# Mutating an antibody Fv against a DUF4183 protein

The target is a DUF4183 domain-containing protein from Bacillaceae: MERKKHDITKESRPRLMLPEIGRVEKWFKLSQKVNVTQFCTQSDGKKRVYNNKDAVIDHSTSMILDPCYVSYINLFVNGVLQPATLYEVKRGVLILKSADVPAKHVPLILQFIKIEP

The starting Fv is: VH: QLQLQESGPGLVKPSETLTLTCTVSGGSVSSEDDAWVWIRQPPGKGLEWIGHITALESTNYNPSLKSRVTVSVDTSKNQFSLKLNSVAATDTALYYCARERSSKKRKNYLIWGQGTLVTVSS VL: QSALTQPASVSGSPGQSITISCTGTSSNIGGFFPVSWYQQHPGKAPELMIYKDSERPSGVSDRFSGSKSGNTASLTISGLQAEDEADYYCSSLTIFDRWVFGGGTKLTVL

The predicted pose of the binder on its target:
Amino acid sequence: MERKKHDITKESRPRLMLPEIGRVEKWFKLSQKVNVTQFCTQSDGKKRVYNNKDAVIDHSTSMILDPCYVSYINLFVNGVLQPATLYEVKRGVLILKSADVPAKHVPLILQFIKIEP
Amino acid sequence: QLQLQESGPGLVKPSETLTLTCTVSGGSVSSEDDAWVWIRQPPGKGLEWIGHITALESTNYNPSLKSRVTVSVDTSKNQFSLKLNSVAATDTALYYCARERSSKKRKNYLIWGQGTLVTVSS
Amino acid sequence: QSALTQPASVSGSPGQSITISCTGTSSNIGGFFPVSWYQQHPGKAPELMIYKDSERPSGVSDRFSGSKSGNTASLTISGLQAEDEADYYCSSLTIFDRWVFGGGTKLTVL
Repeated sequence: MERKKHDITKESRPRLMLPEIGRVEKWFKLSQKVNVTQFCTQSDGKKRVYNNKDAVIDHSTSMILDPCYVSYINLFVNGVLQPATLYEVKRGVLILKSADVPAKHVPLILQFIKIEP
Repeated sequence: QLQLQESGPGLVKPSETLTLTCTVSGGSVSSEDDAWVWIRQPPGKGLEWIGHITALESTNYNPSLKSRVTVSVDTSKNQFSLKLNSVAATDTALYYCARERSSKKRKNYLIWGQGTLVTVSS
Repeated sequence: QSALTQPASVSGSPGQSITISCTGTSSNIGGFFPVSWYQQHPGKAPELMIYKDSERPSGVSDRFSGSKSGNTASLTISGLQAEDEADYYCSSLTIFDRWVFGGGTKLTVL
């Protein structure tokens, strides 16, 4: 929904114009400040618990952050977004809870997003 | 009230291993809200973070020291420890243990022990 | 070369207000993490003065206040007193799960 929703952001009629654009510009200028980092690692085909030592440094822009500092978290396994019920994040620790572990060398990307007012 | 007390040798010879222990009283090293931190201060200089360990035993270390440092917890003695291998004169410093609060309220701050001076000399 | 930049020294007269700055980056105080401030008297351990950018722990005088805007945090001491003469350090966690400290500021009360 960035594209929208609450949706309302999508406005509803023929416009215009000029002066009303000032109000629309205010809405765009009120966008939140967003910080994004990622922790990247690779599966060994066996383990479910990952820590900061597992980072692929060249591809990671952060370690495994404490969830209390972020707005939300995404986990990608081989590029596929995982439901939150399939993993747990604590400071410096990622725990996979899925029935199967990812195959060896499969990339794991844990993305941290903070949206500030 | 929580108290932290550093203990260990005051003098260590070059190339040997420094081991320091921090005894925690008035709280538990197993608390999920806390991390346990080692910091040092060379004479007349500023504060340098060495490393820390969380309740889940997740560790992280200063990159300049990473190959030489181990931080660990002994829950039976309510202690956490610093091991620094292959010390040199540049490792002479006041060594502090500290409690970091990592609660949902984001009280991310340090409560310090009294410090113990370690001198590395032949 | 501290990850957080502080002035080396500041001074003020009794009763005046002074401000100590602490400048970081988006990887620490400018992004995810709050700043904390510590006072260190000679021969003593650092003591917490401000956490969570602007919060005072119990027992710290309301003469101490903290603020943060962008990448810069400030510690302000009003009604300066002789016992405020000490070293002051700012600190935060970073996105690499490391603690960083400012280089410290020596406050002199003239």

Numbering runs sequentially along each chain. At the outset, heavy-chain Glu100 and light-chain Asp97 form salt bridges with target Arg91, and both chains touch target Tyr69. The light chain also meets the target's loop around Met63 and its strand residues Asn35, Thr37 and Lys114.

Every structure and outcome here is computed, not measured. Each round mutates the working design, the best so far, and only predicted improvements carry forward.

## Round 1

Heavy-chain arginine 106 to tyrosine, with light-chain phenylalanine 33 to serine, probably makes no difference to binding. A positive charge near target Lys114 disappears, but so do a hydrogen bond to target Cys68 and both residues' packing against target Tyr69. Gains and losses may cancel.

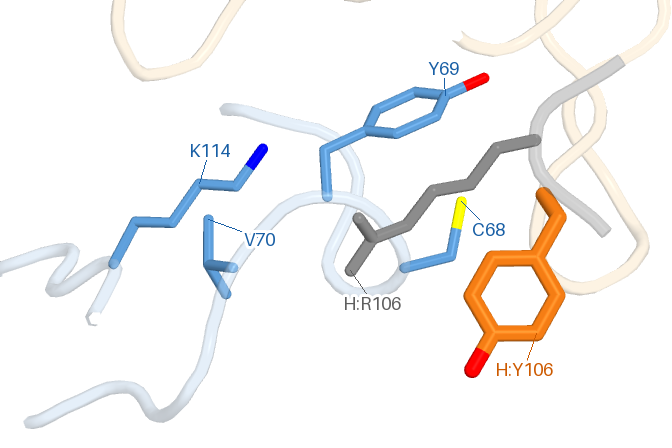
Heavy-chain arginine 106 (gray) to tyrosine (orange), with target Cys68, Tyr69 and Lys114 (blue). The close-ups each come from a single predicted structure, whose polar contacts are dashed; a bond that most other predictions lack is treated as absent in the text.

## Round 2

With heavy-chain leucine 56 to tryptophan and heavy-chain glutamate 100 to glutamine, the target is predicted to find the Fv a far looser partner. Tryptophan keeps leucine's contacts with target Lys90 and Val93, while glutamine reduces the salt bridge with target Arg91 to a hydrogen bond. I suspect the lost charge, though neither mutation is tested alone.

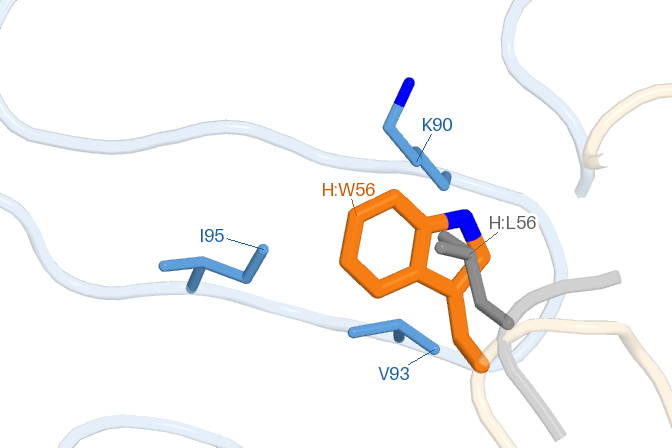
Heavy-chain leucine 56 to tryptophan, with target Lys90, Val93 and Ile95.

## Round 3

Light-chain phenylalanine 32 to aspartate: a worse predicted binder. This CDR-L1 ring lies against target Asn35, Thr37, Leu65, Val70 and Lys114, whereas aspartate only grazes the lysine. A small, charged group presumably cannot cover this partly hydrophobic patch.

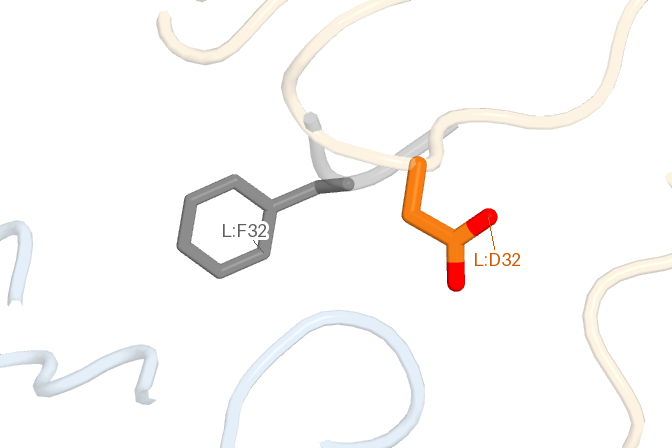
Light-chain phenylalanine 32 to aspartate, with the old binder superposed on the new pose.

## Round 4

Heavy-chain serine 102 to glutamate, with light-chain isoleucine 95 to arginine, is expected to leave binding about the same. Glutamate loses serine's hydrogen bond to target Arg91 and approaches the like-charged target Asp66. Arginine trades packing on target Thr37 for a hydrogen bond to the target's Thr61 backbone, perhaps compensating.

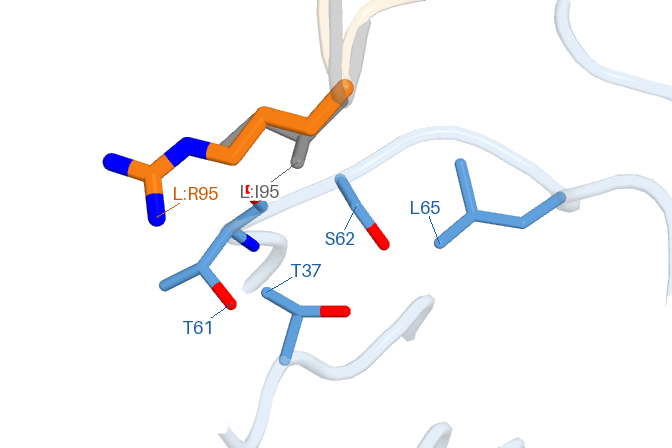
Light-chain isoleucine 95 to arginine, with target Thr37, Thr61 and Ser62.

## Round 5

If heavy-chain arginine 106 to phenylalanine is introduced, the target is predicted to gain a tighter partner, so this becomes the working design. Arginine's contacts with target Cys68 and Tyr69 vanish, and the ring finds no lasting replacement. The benefit may be relief of repulsion from target Lys114, which the accompanying serine could have masked in round 1.

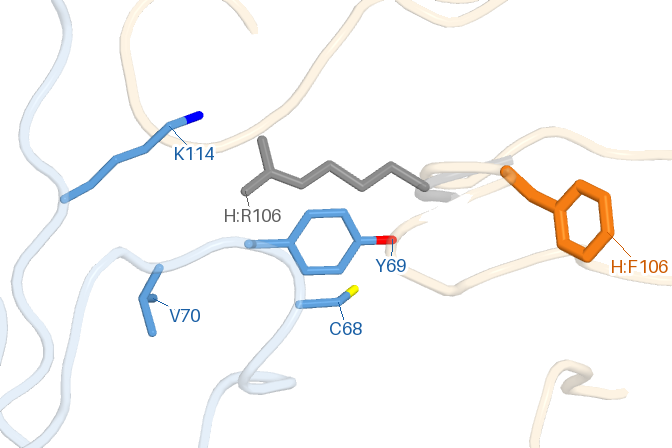
Heavy-chain arginine 106 to phenylalanine, with target Cys68, Tyr69 and Lys114.

## Round 6

Heavy-chain serine 58 to proline and heavy-chain serine 102 to threonine: essentially no change in predicted binding. Position 58 shifts its packing from target Gly92 to Lys53. Position 102 by now only skims the target, with either side chain.

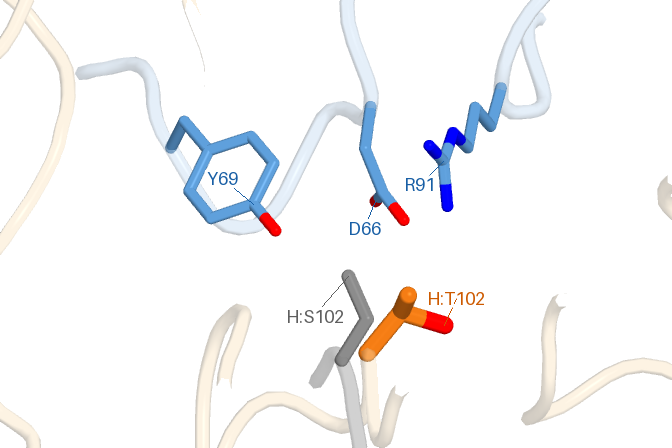
Heavy-chain serine 102 to threonine, with target Asp66, Tyr69 and Arg91.

## Round 7

Heavy-chain asparagine 108 to lysine is predicted to impair binding severely. This CDR-H3 position keeps its packing against target Tyr69 and even gains a salt bridge to target Asp66. However, the new charge sits near target Arg91, and that repulsion may outweigh the added contacts.

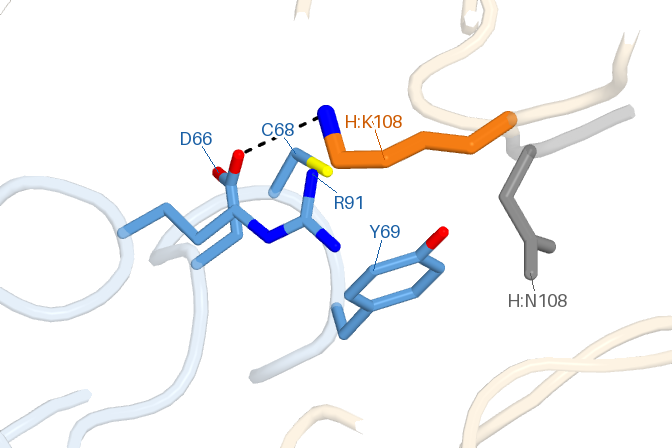
Heavy-chain asparagine 108 to lysine, with target Asp66, Tyr69 and Arg91.

## Round 8

Given heavy-chain threonine 54 to serine and light-chain glycine 31 to glutamine, the target is expected to find the Fv a looser partner. Glutamine gains a hydrogen bond to target Asn35, but serine largely loses threonine's packing against target Arg91. Either the missing methyl group or the loss of glycine's flexibility could be responsible.

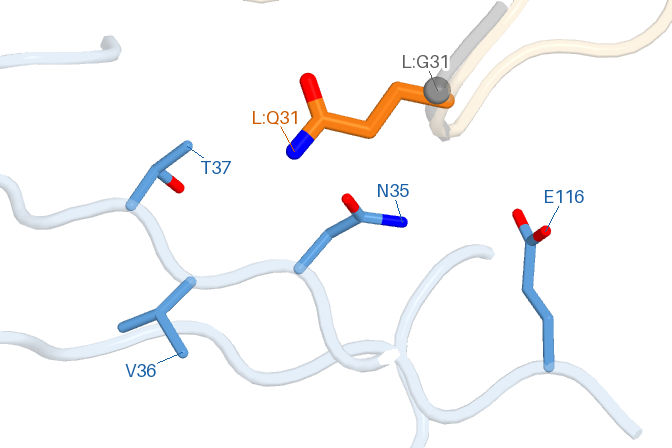
Light-chain glycine 31 to glutamine, with target Asn35, Val36, Thr37 and Glu116.

## Round 9

Heavy-chain lysine 107 to asparagine and light-chain proline 34 to leucine: a worse binder, as modelled. Both original residues rest against target Tyr69, and neither replacement keeps that packing. Removing a positive charge near target Lys114 apparently cannot make up for it.

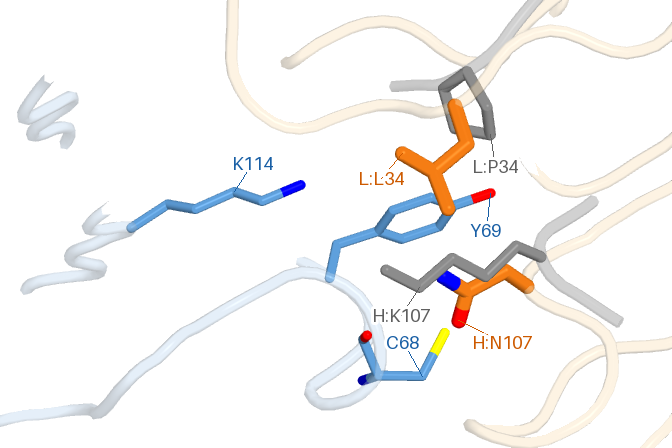
Heavy-chain lysine 107 to asparagine and light-chain proline 34 to leucine, with target Cys68, Tyr69 and Lys114.

## Round 10

Heavy-chain serine 58 to asparagine, with light-chain isoleucine 95 to asparagine, is predicted to improve binding, and both join the working design. Position 58 still touches target Gly92. Position 95 shifts from target Thr37 to Ser62, keeping its backbone hydrogen bond with target Met63. Elsewhere, light-chain Gly30 bonds to target Asn35 and heavy-chain Phe106 reaches target Tyr69, suggesting a resettling that I cannot assign to either mutation.

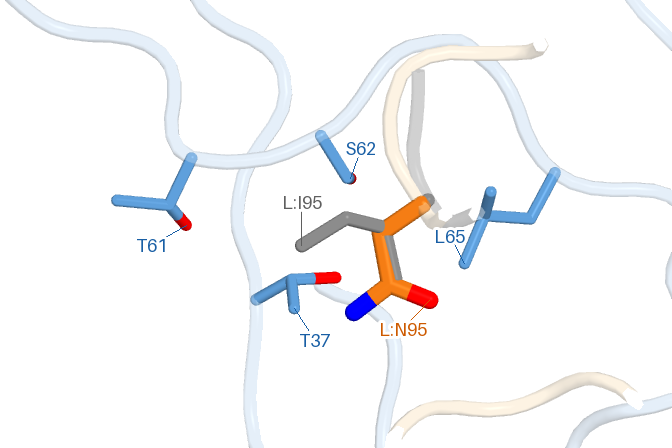
Light-chain isoleucine 95 to asparagine, with target Thr37, Thr61 and Ser62.

## Round 11

If heavy-chain phenylalanine 106 to glycine and light-chain phenylalanine 33 to tyrosine are built in, the target is expected to hold the Fv more tightly. Both are kept. Glycine replaces ring packing with a backbone hydrogen bond to target Tyr69. The new tyrosine preserves contact with target Leu65 and Tyr69 and adds a hydrogen bond to the target's Asp66 backbone. Loop flexibility and the added hydroxyl may both contribute.

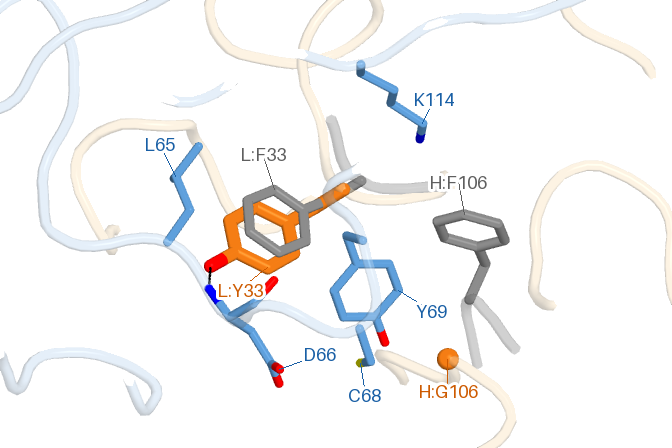
Light-chain phenylalanine 33 to tyrosine and heavy-chain phenylalanine 106 to glycine, with target Leu65, Asp66 and Tyr69.

## Round 12

Light-chain phenylalanine 32 to tryptophan and light-chain phenylalanine 96 to tyrosine: a far worse predicted binder. Tryptophan leaves target Thr37, Leu65, Val70 and Phe112 for a surface including Lys33 and Pro117, so it is probably too large for the original patch. Tyrosine changes less, losing target Ser60 and bonding to the Thr61 backbone, but may share the blame.

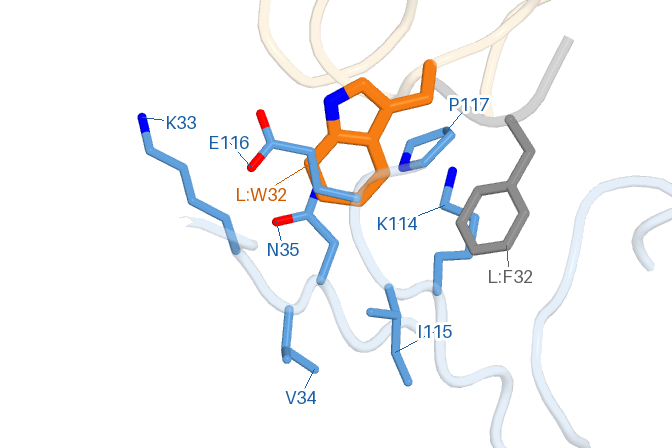
Light-chain phenylalanine 32 to tryptophan, old binder superposed on the new pose, with target Lys33, Asn35, Lys114 and Pro117.

## Round 13

Light-chain tyrosine 33 to tryptophan, with light-chain aspartate 97 to tyrosine, is expected to weaken binding greatly. Position 33 loses its hydrogen bond to target Asp66, and position 97 its salt bridge to target Arg91. The incoming tyrosine packs broadly and bonds to the target's backbone, yet this seems a poor exchange.

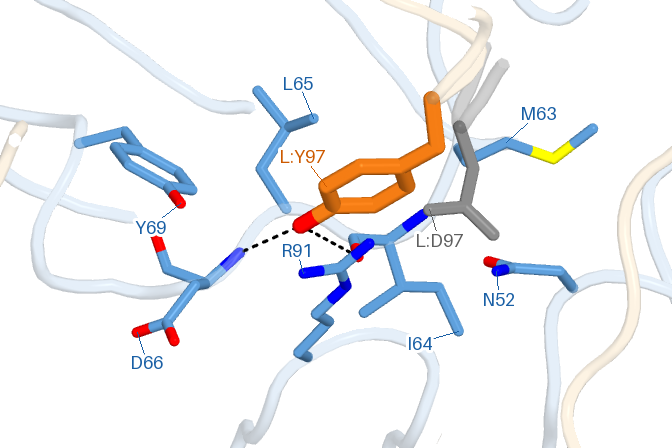
Light-chain aspartate 97 to tyrosine, with target Met63, Leu65, Asp66, Tyr69 and Arg91.

## Round 14

With heavy-chain asparagine 108 to arginine and light-chain glycine 30 to phenylalanine, the target is predicted to get a looser partner. Arginine gives up a hydrogen bond to target Tyr69 and, like lysine in round 7, pairs with target Asp66 while approaching Arg91. Phenylalanine loses glycine's backbone bond to target Asn35, so repulsion may not be the only cost.

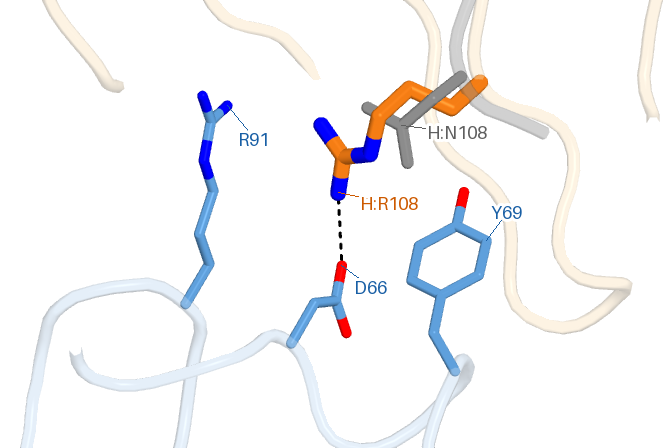
Heavy-chain asparagine 108 to arginine, with target Asp66, Tyr69 and Arg91.

## Round 15

Heavy-chain leucine 56 to aspartate and heavy-chain serine 102 to aspartate: no clear change in computed binding. Position 56 largely lets go of target Val93, and position 102 brings a like charge near target Asp66. Both look unfavorable, so I infer that these positions carry little load.

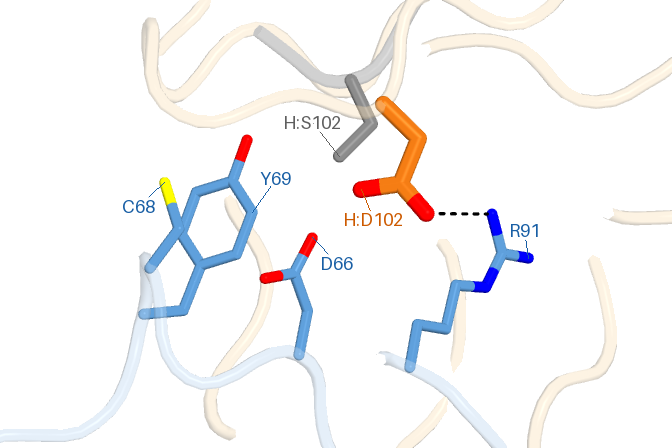
Heavy-chain serine 102 to aspartate, with target Asp66, Tyr69 and Arg91.

## Round 16

Heavy-chain threonine 54 to lysine, with light-chain phenylalanine 32 to arginine, is predicted to impair binding sharply. Lysine scarcely meets target Arg91, where threonine packs. Arginine abandons the ring's whole patch for a hydrogen bond to target Ser71. Both losses echo earlier rounds, and their shares cannot be separated.

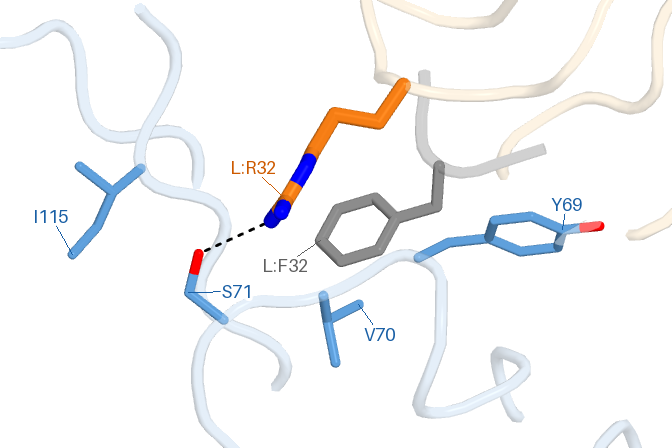
Light-chain phenylalanine 32 to arginine, old binder superposed on the new pose, with target Tyr69, Val70 and Ser71.

## The final design

The best design comes from round 11 and is predicted to bind far better than the start. It carries heavy-chain Asn58 and Gly106 with light-chain Tyr33 and Asn95.

Its sequence is: VH: QLQLQESGPGLVKPSETLTLTCTVSGGSVSSEDDAWVWIRQPPGKGLEWIGHITALENTNYNPSLKSRVTVSVDTSKNQFSLKLNSVAATDTALYYCARERSSKKGKNYLIWGQGTLVTVSS VL: QSALTQPASVSGSPGQSITISCTGTSSNIGGFYPVSWYQQHPGKAPELMIYKDSERPSGVSDRFSGSKSGNTASLTISGLQAEDEADYYCSSLTNFDRWVFGGGTKLTVL

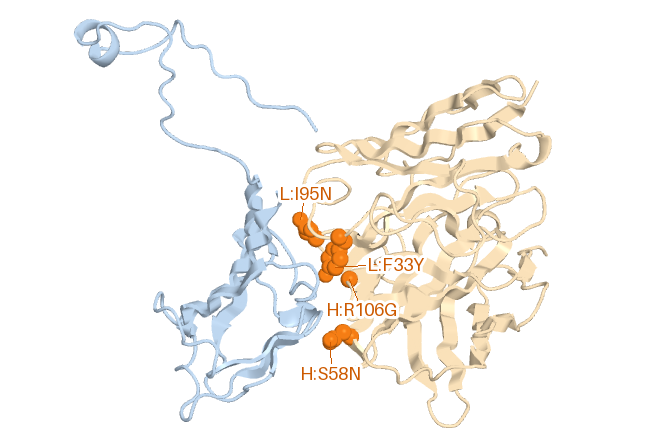
The final complex, with the target pale blue, the binder pale orange and the changed side chains as orange spheres.

## What this target wants

The predictions favor phenylalanine at light-chain 32, against the patch around target Leu65, Val70 and Phe112. Designs with aspartate, tryptophan or arginine there all fare worse. Around target Arg91, they favor keeping the acidic heavy-chain Glu100 and light-chain Asp97, with packing from heavy-chain Thr54, although that evidence comes from paired mutations.

Along the target loop from Ser62 to Tyr69, the favored combination is light-chain Tyr33, Pro34 and Asn95 with a flexible heavy-chain Gly106 and a neutral heavy-chain Asn108, joining packing to backbone hydrogen bonds. Heavy-chain 58 and 102 appear tolerant. The predictions argue against positive charge at heavy-chain 106 and especially 108, and against giving up a salt bridge for bulk, even when the larger residue touches more of the target.